Mutational analysis of a nanobody designed against ribosomal protein uS11

The starting design is a nanobody (VHH) modelled against small ribosomal subunit protein uS11, which it engages mainly through its CDR2 and CDR3 loops. All structures and binding outcomes described here are computed predictions, and none comes from an experiment.

Target sequence: MAKDATRIRRRERKNIASGIAHVNSSFNNTTITITDAQGNAIAWSSAGTMGFKGSRKSTPYAAQVAAEDVAKKAQEHGMRTLEVEVAGPGSGRESALRALQAAGFTVTSIRDVTTIPHNGCRPRKRRRV

Starting nanobody sequence: QLQLVESGGGLVQAGGSMRLSCAASGFTSIQFMGWHRQAPGKQRELVAKIYGEFIRYDDSVKGRFTISRDNTKNTVYLQMNSLKVEDTAVYYCAATFAREDEPYTYWGQGTQVTVSS

A model of the two together, with the target as the first chain:
Amino acid sequence: MAKDATRIRRRERKNIASGIAHVNSSFNNTTITITDAQGNAIAWSSAGTMGFKGSRKSTPYAAQVAAEDVAKKAQEHGMRTLEVEVAGPGSGRESALRALQAAGFTVTSIRDVTTIPHNGCRPRKRRRV
Amino acid sequence: QLQLVESGGGLVQAGGSMRLSCAASGFTSIQFMGWHRQAPGKQRELVAKIYGEFIRYDDSVKGRFTISRDNTKNTVYLQMNSLKVEDTAVYYCAATFAREDEPYTYWGQGTQVTVSS
Repeated sequence: MAKDATRIRRRERKNIASGIAHVNSSFNNTTITITDAQGNAIAWSSAGTMGFKGSRKSTPYAAQVAAEDVAKKAQEHGMRTLEVEVAGPGSGRESALRALQAAGFTVTSIRDVTTIPHNGCRPRKRRRV
Repeated sequence: QLQLVESGGGLVQAGGSMRLSCAASGFTSIQFMGWHRQAPGKQRELVAKIYGEFIRYDDSVKGRFTISRDNTKNTVYLQMNSLKVEDTAVYYCAATFAREDEPYTYWGQGTQVTVSS
């Protein structure tokens, strides 16, 4: 019984009908990772991977392009249903979500983890060096 | 050469605590890391994962387990408190990384955690 085949896992699984989309929309980039319910990566894309540079990586259009790319990859596995988790202050969050819906996914839930449940907003959680 | 090295497992009494560590080396781009477990005769299931600001726990461990990450060393920890016999399993560290624009998940060899009553 060799375990070597389970050490590195490529996304070759089929018939994965539902998954989780993790949309991280920072000021510098939009990154989207789709996993199955068990947390295995199925597909990912980012504005940088799609060729956007500098401040353009955080635009709504770059987020749309990244979402379209990752949606196509996930659909190759038969995926039709997504839970969506979004984080980050970037302007591409809505565009990424709309692109996933437009690609034909049924979005069963949307959870925004960007804002800490806290009446002070975000001011002291700076990424200060 | 990619490596995920789990450590910290062993035998512990119910109600006790244990901390697992997983050190990643050889990876050039890690998107997220986490822990899964597999009890005898069962499928491997998610325990906890961490990815940027996202932390997700399985409901069975929420409130008892805490995942954390040392960003400077690509190391994740799983602090397990109030352990129960049903937490007995092989615990696997997993890392998701990008290579040639595709995601891959690399699994550690696993570390046994046994909770005795």

Numbering is sequential along each chain and follows no antibody scheme. Residues belong to the nanobody unless marked as the target's.

In CDR2, Lys49 and Tyr51 hydrogen-bond to target His22, Phe54 rests on target Glu85, Val86, Ala87 and Val113, and Arg56 forms salt bridges with target Glu83 and Glu85. Phe32 of CDR1 covers target Thr33 and Thr35. In CDR3, Ala98 and Pro103 lie against target Trp44, while the stretch from Glu102 to framework Trp107 runs alongside target Arg7 to Arg11. Each variant is made from the best design so far and compared with it.

1. Ala98→Tyr and Thr105→Glu alter CDR3, where Ala98 contacts target Trp44 and Thr105 hydrogen-bonds to the backbone of target Arg9 and Ala41. The pair is predicted to be deleterious and is dropped. No reliable binding geometry emerges, so crowding by the tyrosine and loss of the threonine hydroxyl are only possible explanations.

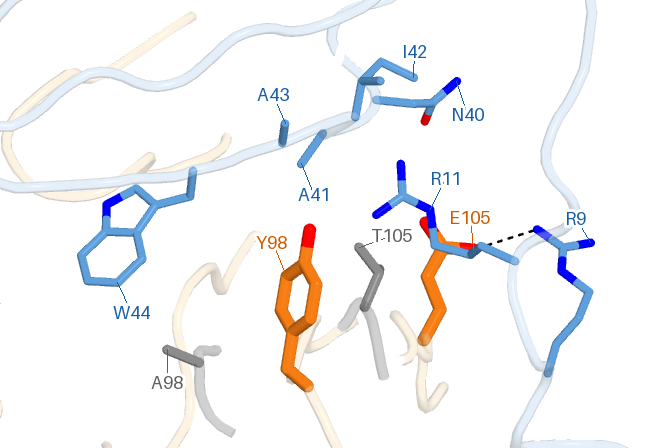
Thr105→Glu and Ala98→Tyr near target Arg9, Ala41 and Trp44, with old side chains gray, new ones orange and target residues blue. Each close-up shows one of several predicted models, with close polar atoms joined by dashes; only those that persist from model to model count as bonds in the text.

2. Arg56→Tyr replaces the CDR2 partner of target Glu83 and Glu85, and Pro103→Tyr replaces a CDR3 ring lying on target Arg11, Ala41, Ala43 and Trp44. Predicted affinity decreases, and the starting design stands. The variant cannot be placed with confidence; lost charge pairing or excess bulk may be responsible.

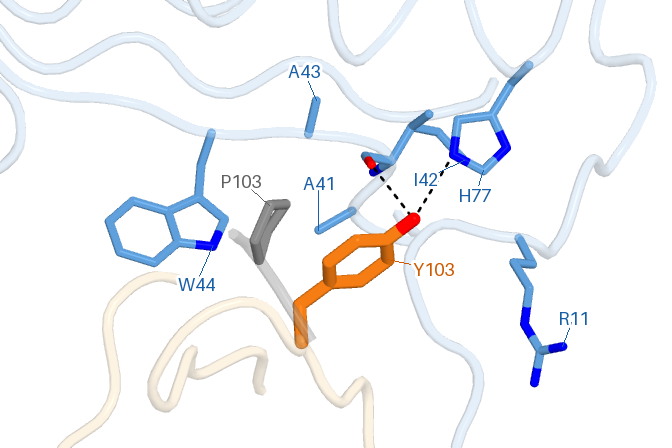
Pro103→Tyr beside target Arg11, Ala41, Ala43 and Trp44.

3. Phe54→Trp and Ile55→Ala change neighbours in CDR2. Phe54 lies on target Glu85 to Ala87 and Val113, whereas Ile55 has no consistent partner. The variant is expected to be a stronger binder, and both mutations are carried forward. The nanobody settles differently, with Trp54 across target Ala87, Gly88, Pro89, Thr114 and Ile116, Ala55 grazing target Val113 and Pro117, and Arg56 leaning on target Arg111 and Val113. The broader indole may cover these loops better, and the small alanine may give it room.

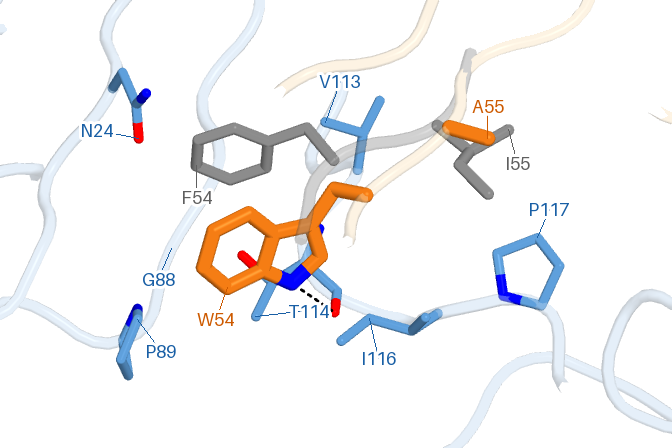
Phe54→Trp and Ile55→Ala near target Gly88, Pro89, Thr114 and Ile116, with the old binder superimposed on the new pose.

4. In CDR3, Phe97→Lys changes a residue without lasting target contact, and Asp101→Glu lengthens one that brushes target Trp44 and Thr49. The variant is inferior by the score and is set aside. Its placement is uncertain, and the earlier contacts offer little explanation, though Phe97 might support the loop's shape.

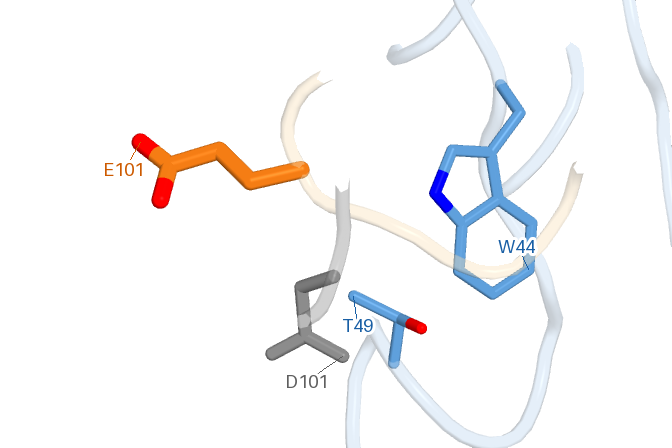
Asp101→Glu near target Trp44 and Thr49, with the variant superimposed on the earlier design's pose.

5. Tyr51→Trp and Glu53→Gly fall in CDR2. Tyr51 hydrogen-bonds to target His22 and Glu85 and rests on target Ala87 and Val113, while Glu53 just reaches target Ile116. A weaker binder is expected, so neither is kept. No dependable complex is obtained. Tryptophan lacks the phenolic hydroxyl and glycine can loosen a loop, either of which could matter.

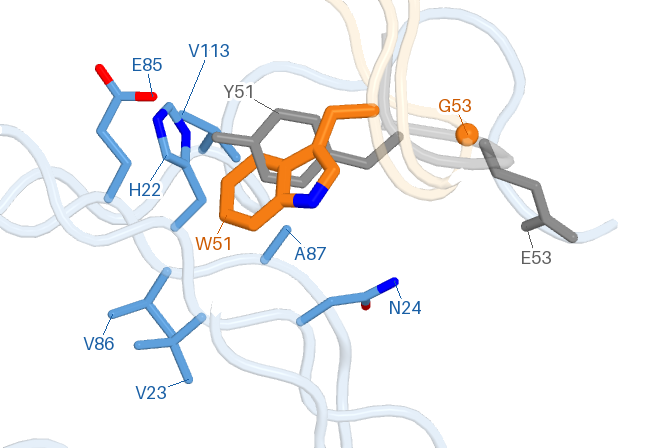
Tyr51→Trp and Glu53→Gly with target His22, Glu85, Ala87 and Val113.

6. Asp101→Lys reverses a CDR3 charge near target Trp44 and Thr49, and Pro103→Gln removes the ring seated on target Ala41, Ala43 and Trp44. Predicted affinity decreases sharply, and the pair is discarded. The binding mode is unresolved, but a flexible polar chain plausibly suits this nonpolar patch less well than proline.

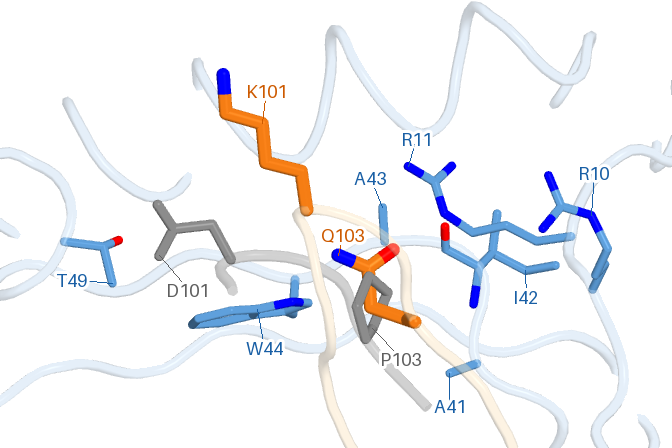
Pro103→Gln and Asp101→Lys near target Ala41, Ala43, Trp44 and Thr49.

7. Ser29→Asn in CDR1 and Gly52→Asn in CDR2 put amides at two positions with no persistent target contact. The combination is predicted to be strongly beneficial and becomes the best design so far. Asn29 only grazes target Trp44, as Asn52 does target Asn24. Trp54 gains contact with target Val113, Lys49 loses its hydrogen bond to target His22, and framework Lys62 no longer lies near the like-charged target Arg111. These modest changes do not readily explain so large a gain, which may reflect loop conformation.

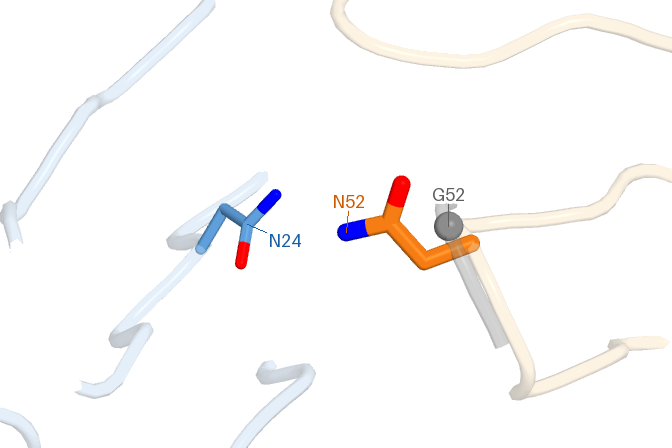
Gly52→Asn beside target Asn24.

8. Tyr57→Val shortens a CDR2 residue at the edge of target His118, and Pro103→Thr alters the CDR3 contact with target Ala41, Ala43 and Trp44. By the score the variant is far inferior, and it is not retained. Thr103 reaches the same patch, but Val57 has no regular partner and the nanobody shifts, separating Trp54 from target Val113 and Asp101 from target Trp44 and Thr49. Proline's rigidity may therefore matter as well as its contacts.

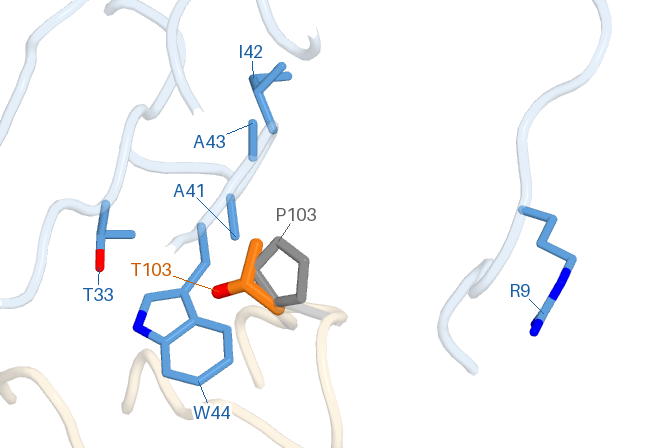
Pro103→Thr against target Ala41, Ala43 and Trp44.

9. Glu53→Gly and Ala55→Thr affect lightly engaged CDR2 residues, the first near target Ile116 and His118, the second near target Val113 and Ile116. The mutations are predicted to be deleterious and are left behind. Gly53 skims target His118, Thr55 lies against it, and framework Gln43 gains a hydrogen bond to target Gln38. The added contacts do not account for the decline; glycine's flexibility is one possible cost.

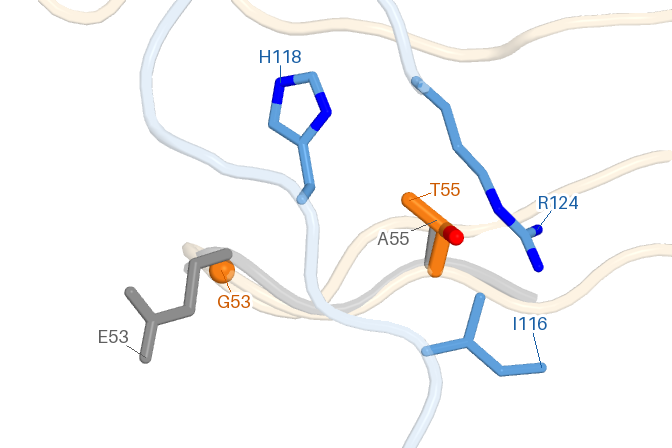
Ala55→Thr and Glu53→Gly near target Ile116, His118 and Arg124.

10. Phe32→Tyr adds a hydroxyl to the CDR1 ring on target His22 and Thr33. It accompanies Trp54→Phe in CDR2, where the indole spans target Ala87 to Pro89, Val113 and Thr114 and hydrogen-bonds to that threonine's backbone. A much weaker binder is expected, and both are rejected. Tyr32 keeps only target Thr33, while Phe54 loses target Pro89, Val113 and the hydrogen bond, as might follow from a smaller ring with no donor.

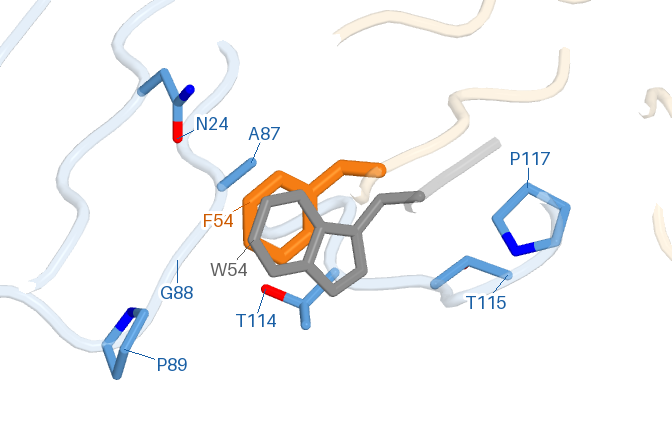
Trp54→Phe among target Ala87, Gly88, Pro89 and Thr114.

11. Trp54→Phe, at the same loop site, is now paired with Gln31→Ala, which removes a CDR1 amide hydrogen-bonded to target Thr31 and Trp44. Predicted affinity decreases greatly, and the variant is dropped. Ala31 merely brushes target Asn24 and Thr33, and Phe54 contacts target Gly88, Pro89 and Thr114 without a hydrogen bond. The repeated loss points toward a preference for tryptophan, although neither variant isolates it.

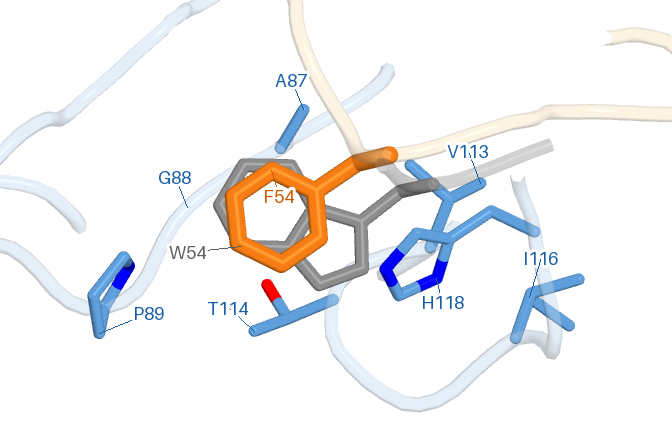
Trp54→Phe with target Gly88, Pro89, Val113 and Thr114.

12. Tyr51→Leu and Trp54→Asn remove two CDR2 aromatics, one bonded to target His22 and Glu85, the other covering the target loops around Gly88 and Thr114. This pair is predicted to be strongly deleterious and goes no further. In an altered orientation, Leu51 meets target Asn24, while Asn54 touches target Ala87 and Val113 and hydrogen-bonds to target Thr115. The new polar bonds apparently cannot replace what the rings provide.

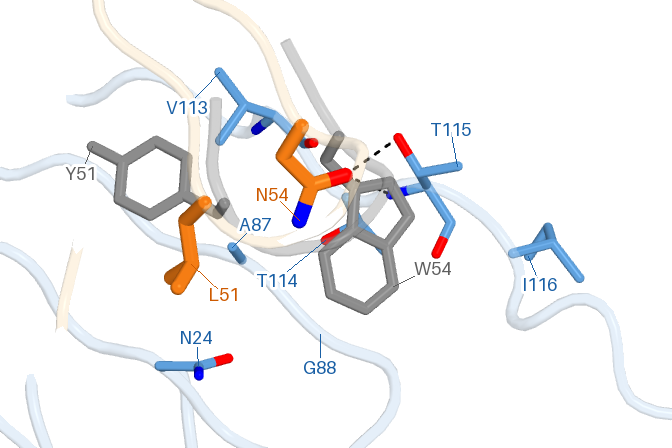
Trp54→Asn and Tyr51→Leu near target Asn24, Ala87, Val113 and Thr115.

13. Gln31→Ile changes the CDR1 hydrogen-bonding partner of target Thr31 and Trp44, and Tyr51→His changes the CDR2 partner of target His22 and Glu85. The result is markedly inferior by the score and is not adopted. The nanobody moves, leaving Ile31 against target Trp44, His51 bonded to target Asn24, and Trp54 no longer resting on target Thr114. Loss of the original hydrogen bonds in both loops is a likely cause.

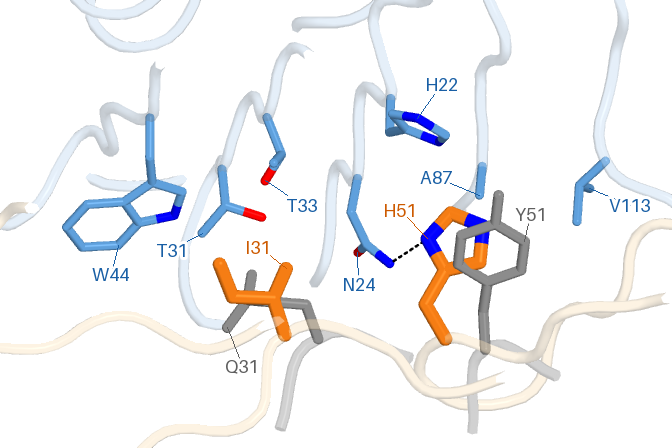
Tyr51→His and Gln31→Ile with target His22, Asn24, Thr31, Trp44 and Glu85.

14. Phe32→Gln replaces the CDR1 ring on target His22 and Thr33, while Pro103→Phe enlarges the CDR3 residue on target Ala41, Ala43 and Trp44. The variant is expected to be a far weaker binder and is discarded. It has no well-defined position on the target. Lost aromatic packing in CDR1 or crowding in CDR3 could each contribute.

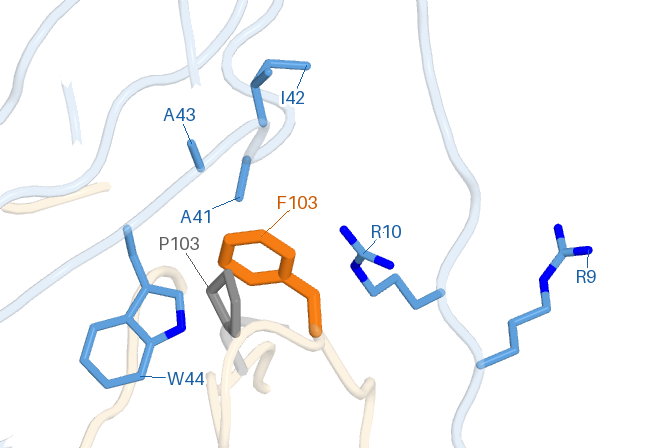
Pro103→Phe beside target Ala41, Ala43 and Trp44.

15. Lys49→Asn shortens a CDR2 residue that lies on target His22 and forms a salt bridge with target Glu85. Thr96→Val removes a CDR3 hydroxyl at the fringe of target Thr33, Gly39 and Ala41. Predicted affinity increases, and both mutations are carried forward. Asn49 only just reaches the lysine's partners and Val96 keeps the same light contacts, but Glu53 gains a main-chain hydrogen bond with target His118. This pairing may outweigh the lost salt bridge and the return of Lys62 toward target Arg111, though neither mutation can be credited alone.

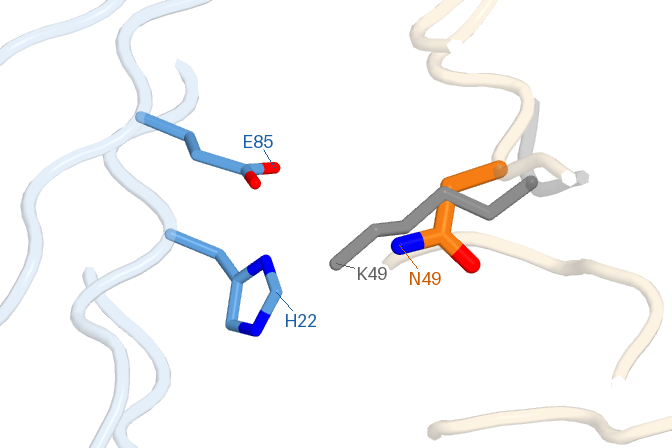
Lys49→Asn near target His22 and Glu85.

16. Tyr57→His alters a CDR2 residue now without a regular target partner, and Pro103→Leu alters the CDR3 contact with target Ala41, Ala43 and Trp44. The change is predicted to be highly deleterious and is rejected. No trustworthy geometry is available, but the result suggests that hydrophobicity alone may not substitute for proline's compact ring.

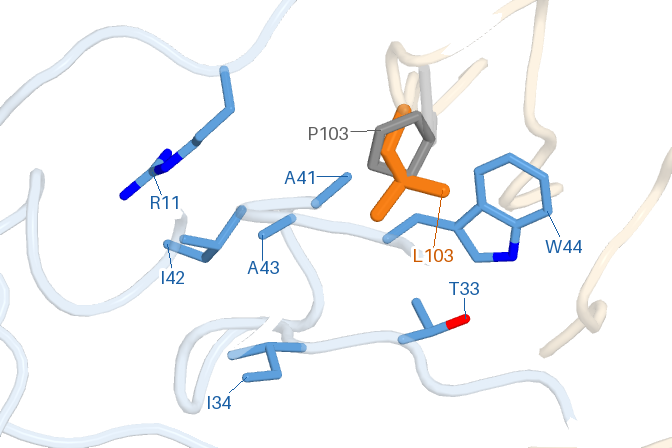
Pro103→Leu with target Thr33, Ala41, Ala43 and Trp44.

17. Gln31→Trp replaces the CDR1 amide bonded to target Thr31 and Trp44, and Arg99→Asn shortens a CDR3 residue that skims target Ile8. Predicted affinity decreases steeply, so the best design so far is unchanged. Trp31 lies on target Thr31, Thr33 and Trp44 without hydrogen bonds, Asn99 makes no lasting contact, and Asp101 leaves target Trp44. Extra surface seems a poor exchange for the amide's bonds.

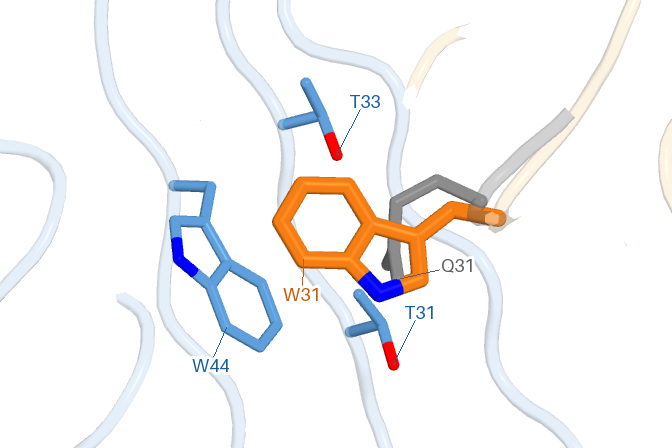
Gln31→Trp against target Thr31, Thr33 and Trp44.

18. Trp54→Pro and Ala55→Leu modify CDR2, where Trp54 covers target Ala87, Gly88, Val113 and Thr114, and Ala55 touches target His118 and pairs with the backbone of target Ile116. The variant is far inferior by the score and is set aside. In the displaced complex, both new residues reach only target Val113, the proline faintly, and Tyr51 loses its bond to target Glu85. Removing the indole and constraining the backbone probably disturbs the whole loop.

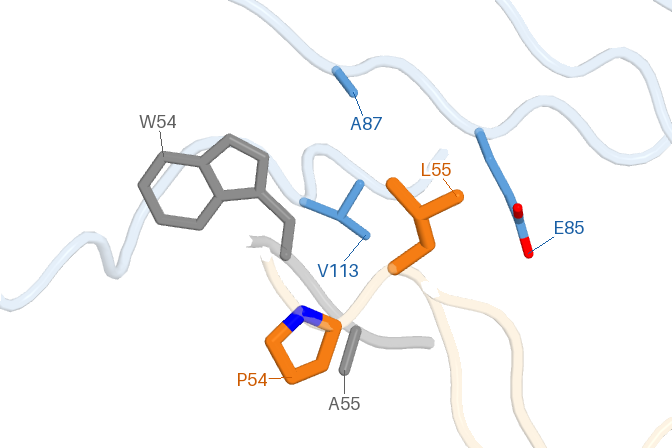
Trp54→Pro and Ala55→Leu near target Glu85, Ala87 and Val113, with the old binder superimposed on the new pose.

The best design overall is variant 15, which carries Ser29→Asn, Lys49→Asn, Gly52→Asn, Phe54→Trp, Ile55→Ala and Thr96→Val. It is expected to be a much stronger binder than the starting design, and its interface is modelled with confidence.

Final nanobody sequence: QLQLVESGGGLVQAGGSMRLSCAASGFTNIQFMGWHRQAPGKQRELVANIYNEWARYDDSVKGRFTISRDNTKNTVYLQMNSLKVEDTAVYYCAAVFAREDEPYTYWGQGTQVTVSS

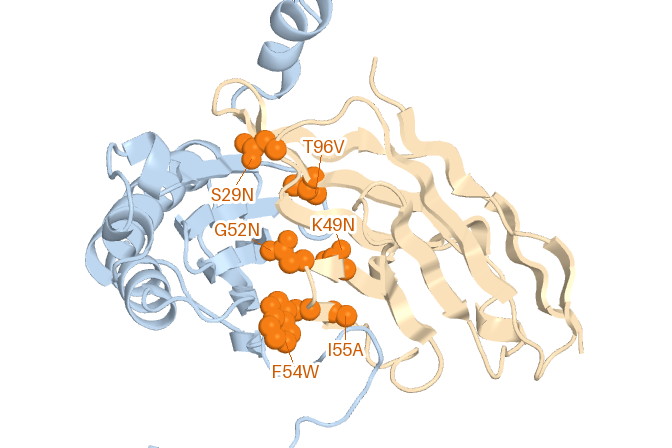
The whole final complex, with the target pale blue, the binder pale orange and side chains that differ from the start as orange spheres.

The predictions favor an interface built around CDR2. Position 54 suits a broad tryptophan over target Ala87, Gly88, Val113 and Thr114, and position 51 a tyrosine that hydrogen-bonds to target His22 and Glu85. Glu53 and a small Ala55 pair through their backbones with target His118 and Ile116, while Arg56 supplies a positive charge for target Glu85. In CDR1, the preferred residues are a hydrogen-bonding Gln31 for target Thr31 and Trp44 and a nonpolar Phe32 ring for target His22 and Thr33. In CDR3, compact, rigid Pro103 fits target Ala41, Ala43 and Trp44, while Thr105 and framework Trp107 hold the target loop from Gln38 to Ala41. Asparagines at 29, 49 and 52 and valine at 96 belong to favored combinations despite little direct contact.

The predictions disfavor smaller residues at 54, glycine at 53, and every replacement tried for Gln31, Phe32, Tyr51 or Pro103. Because all mutations come in pairs, these single-position preferences remain inferences, best supported where several different pairings agree.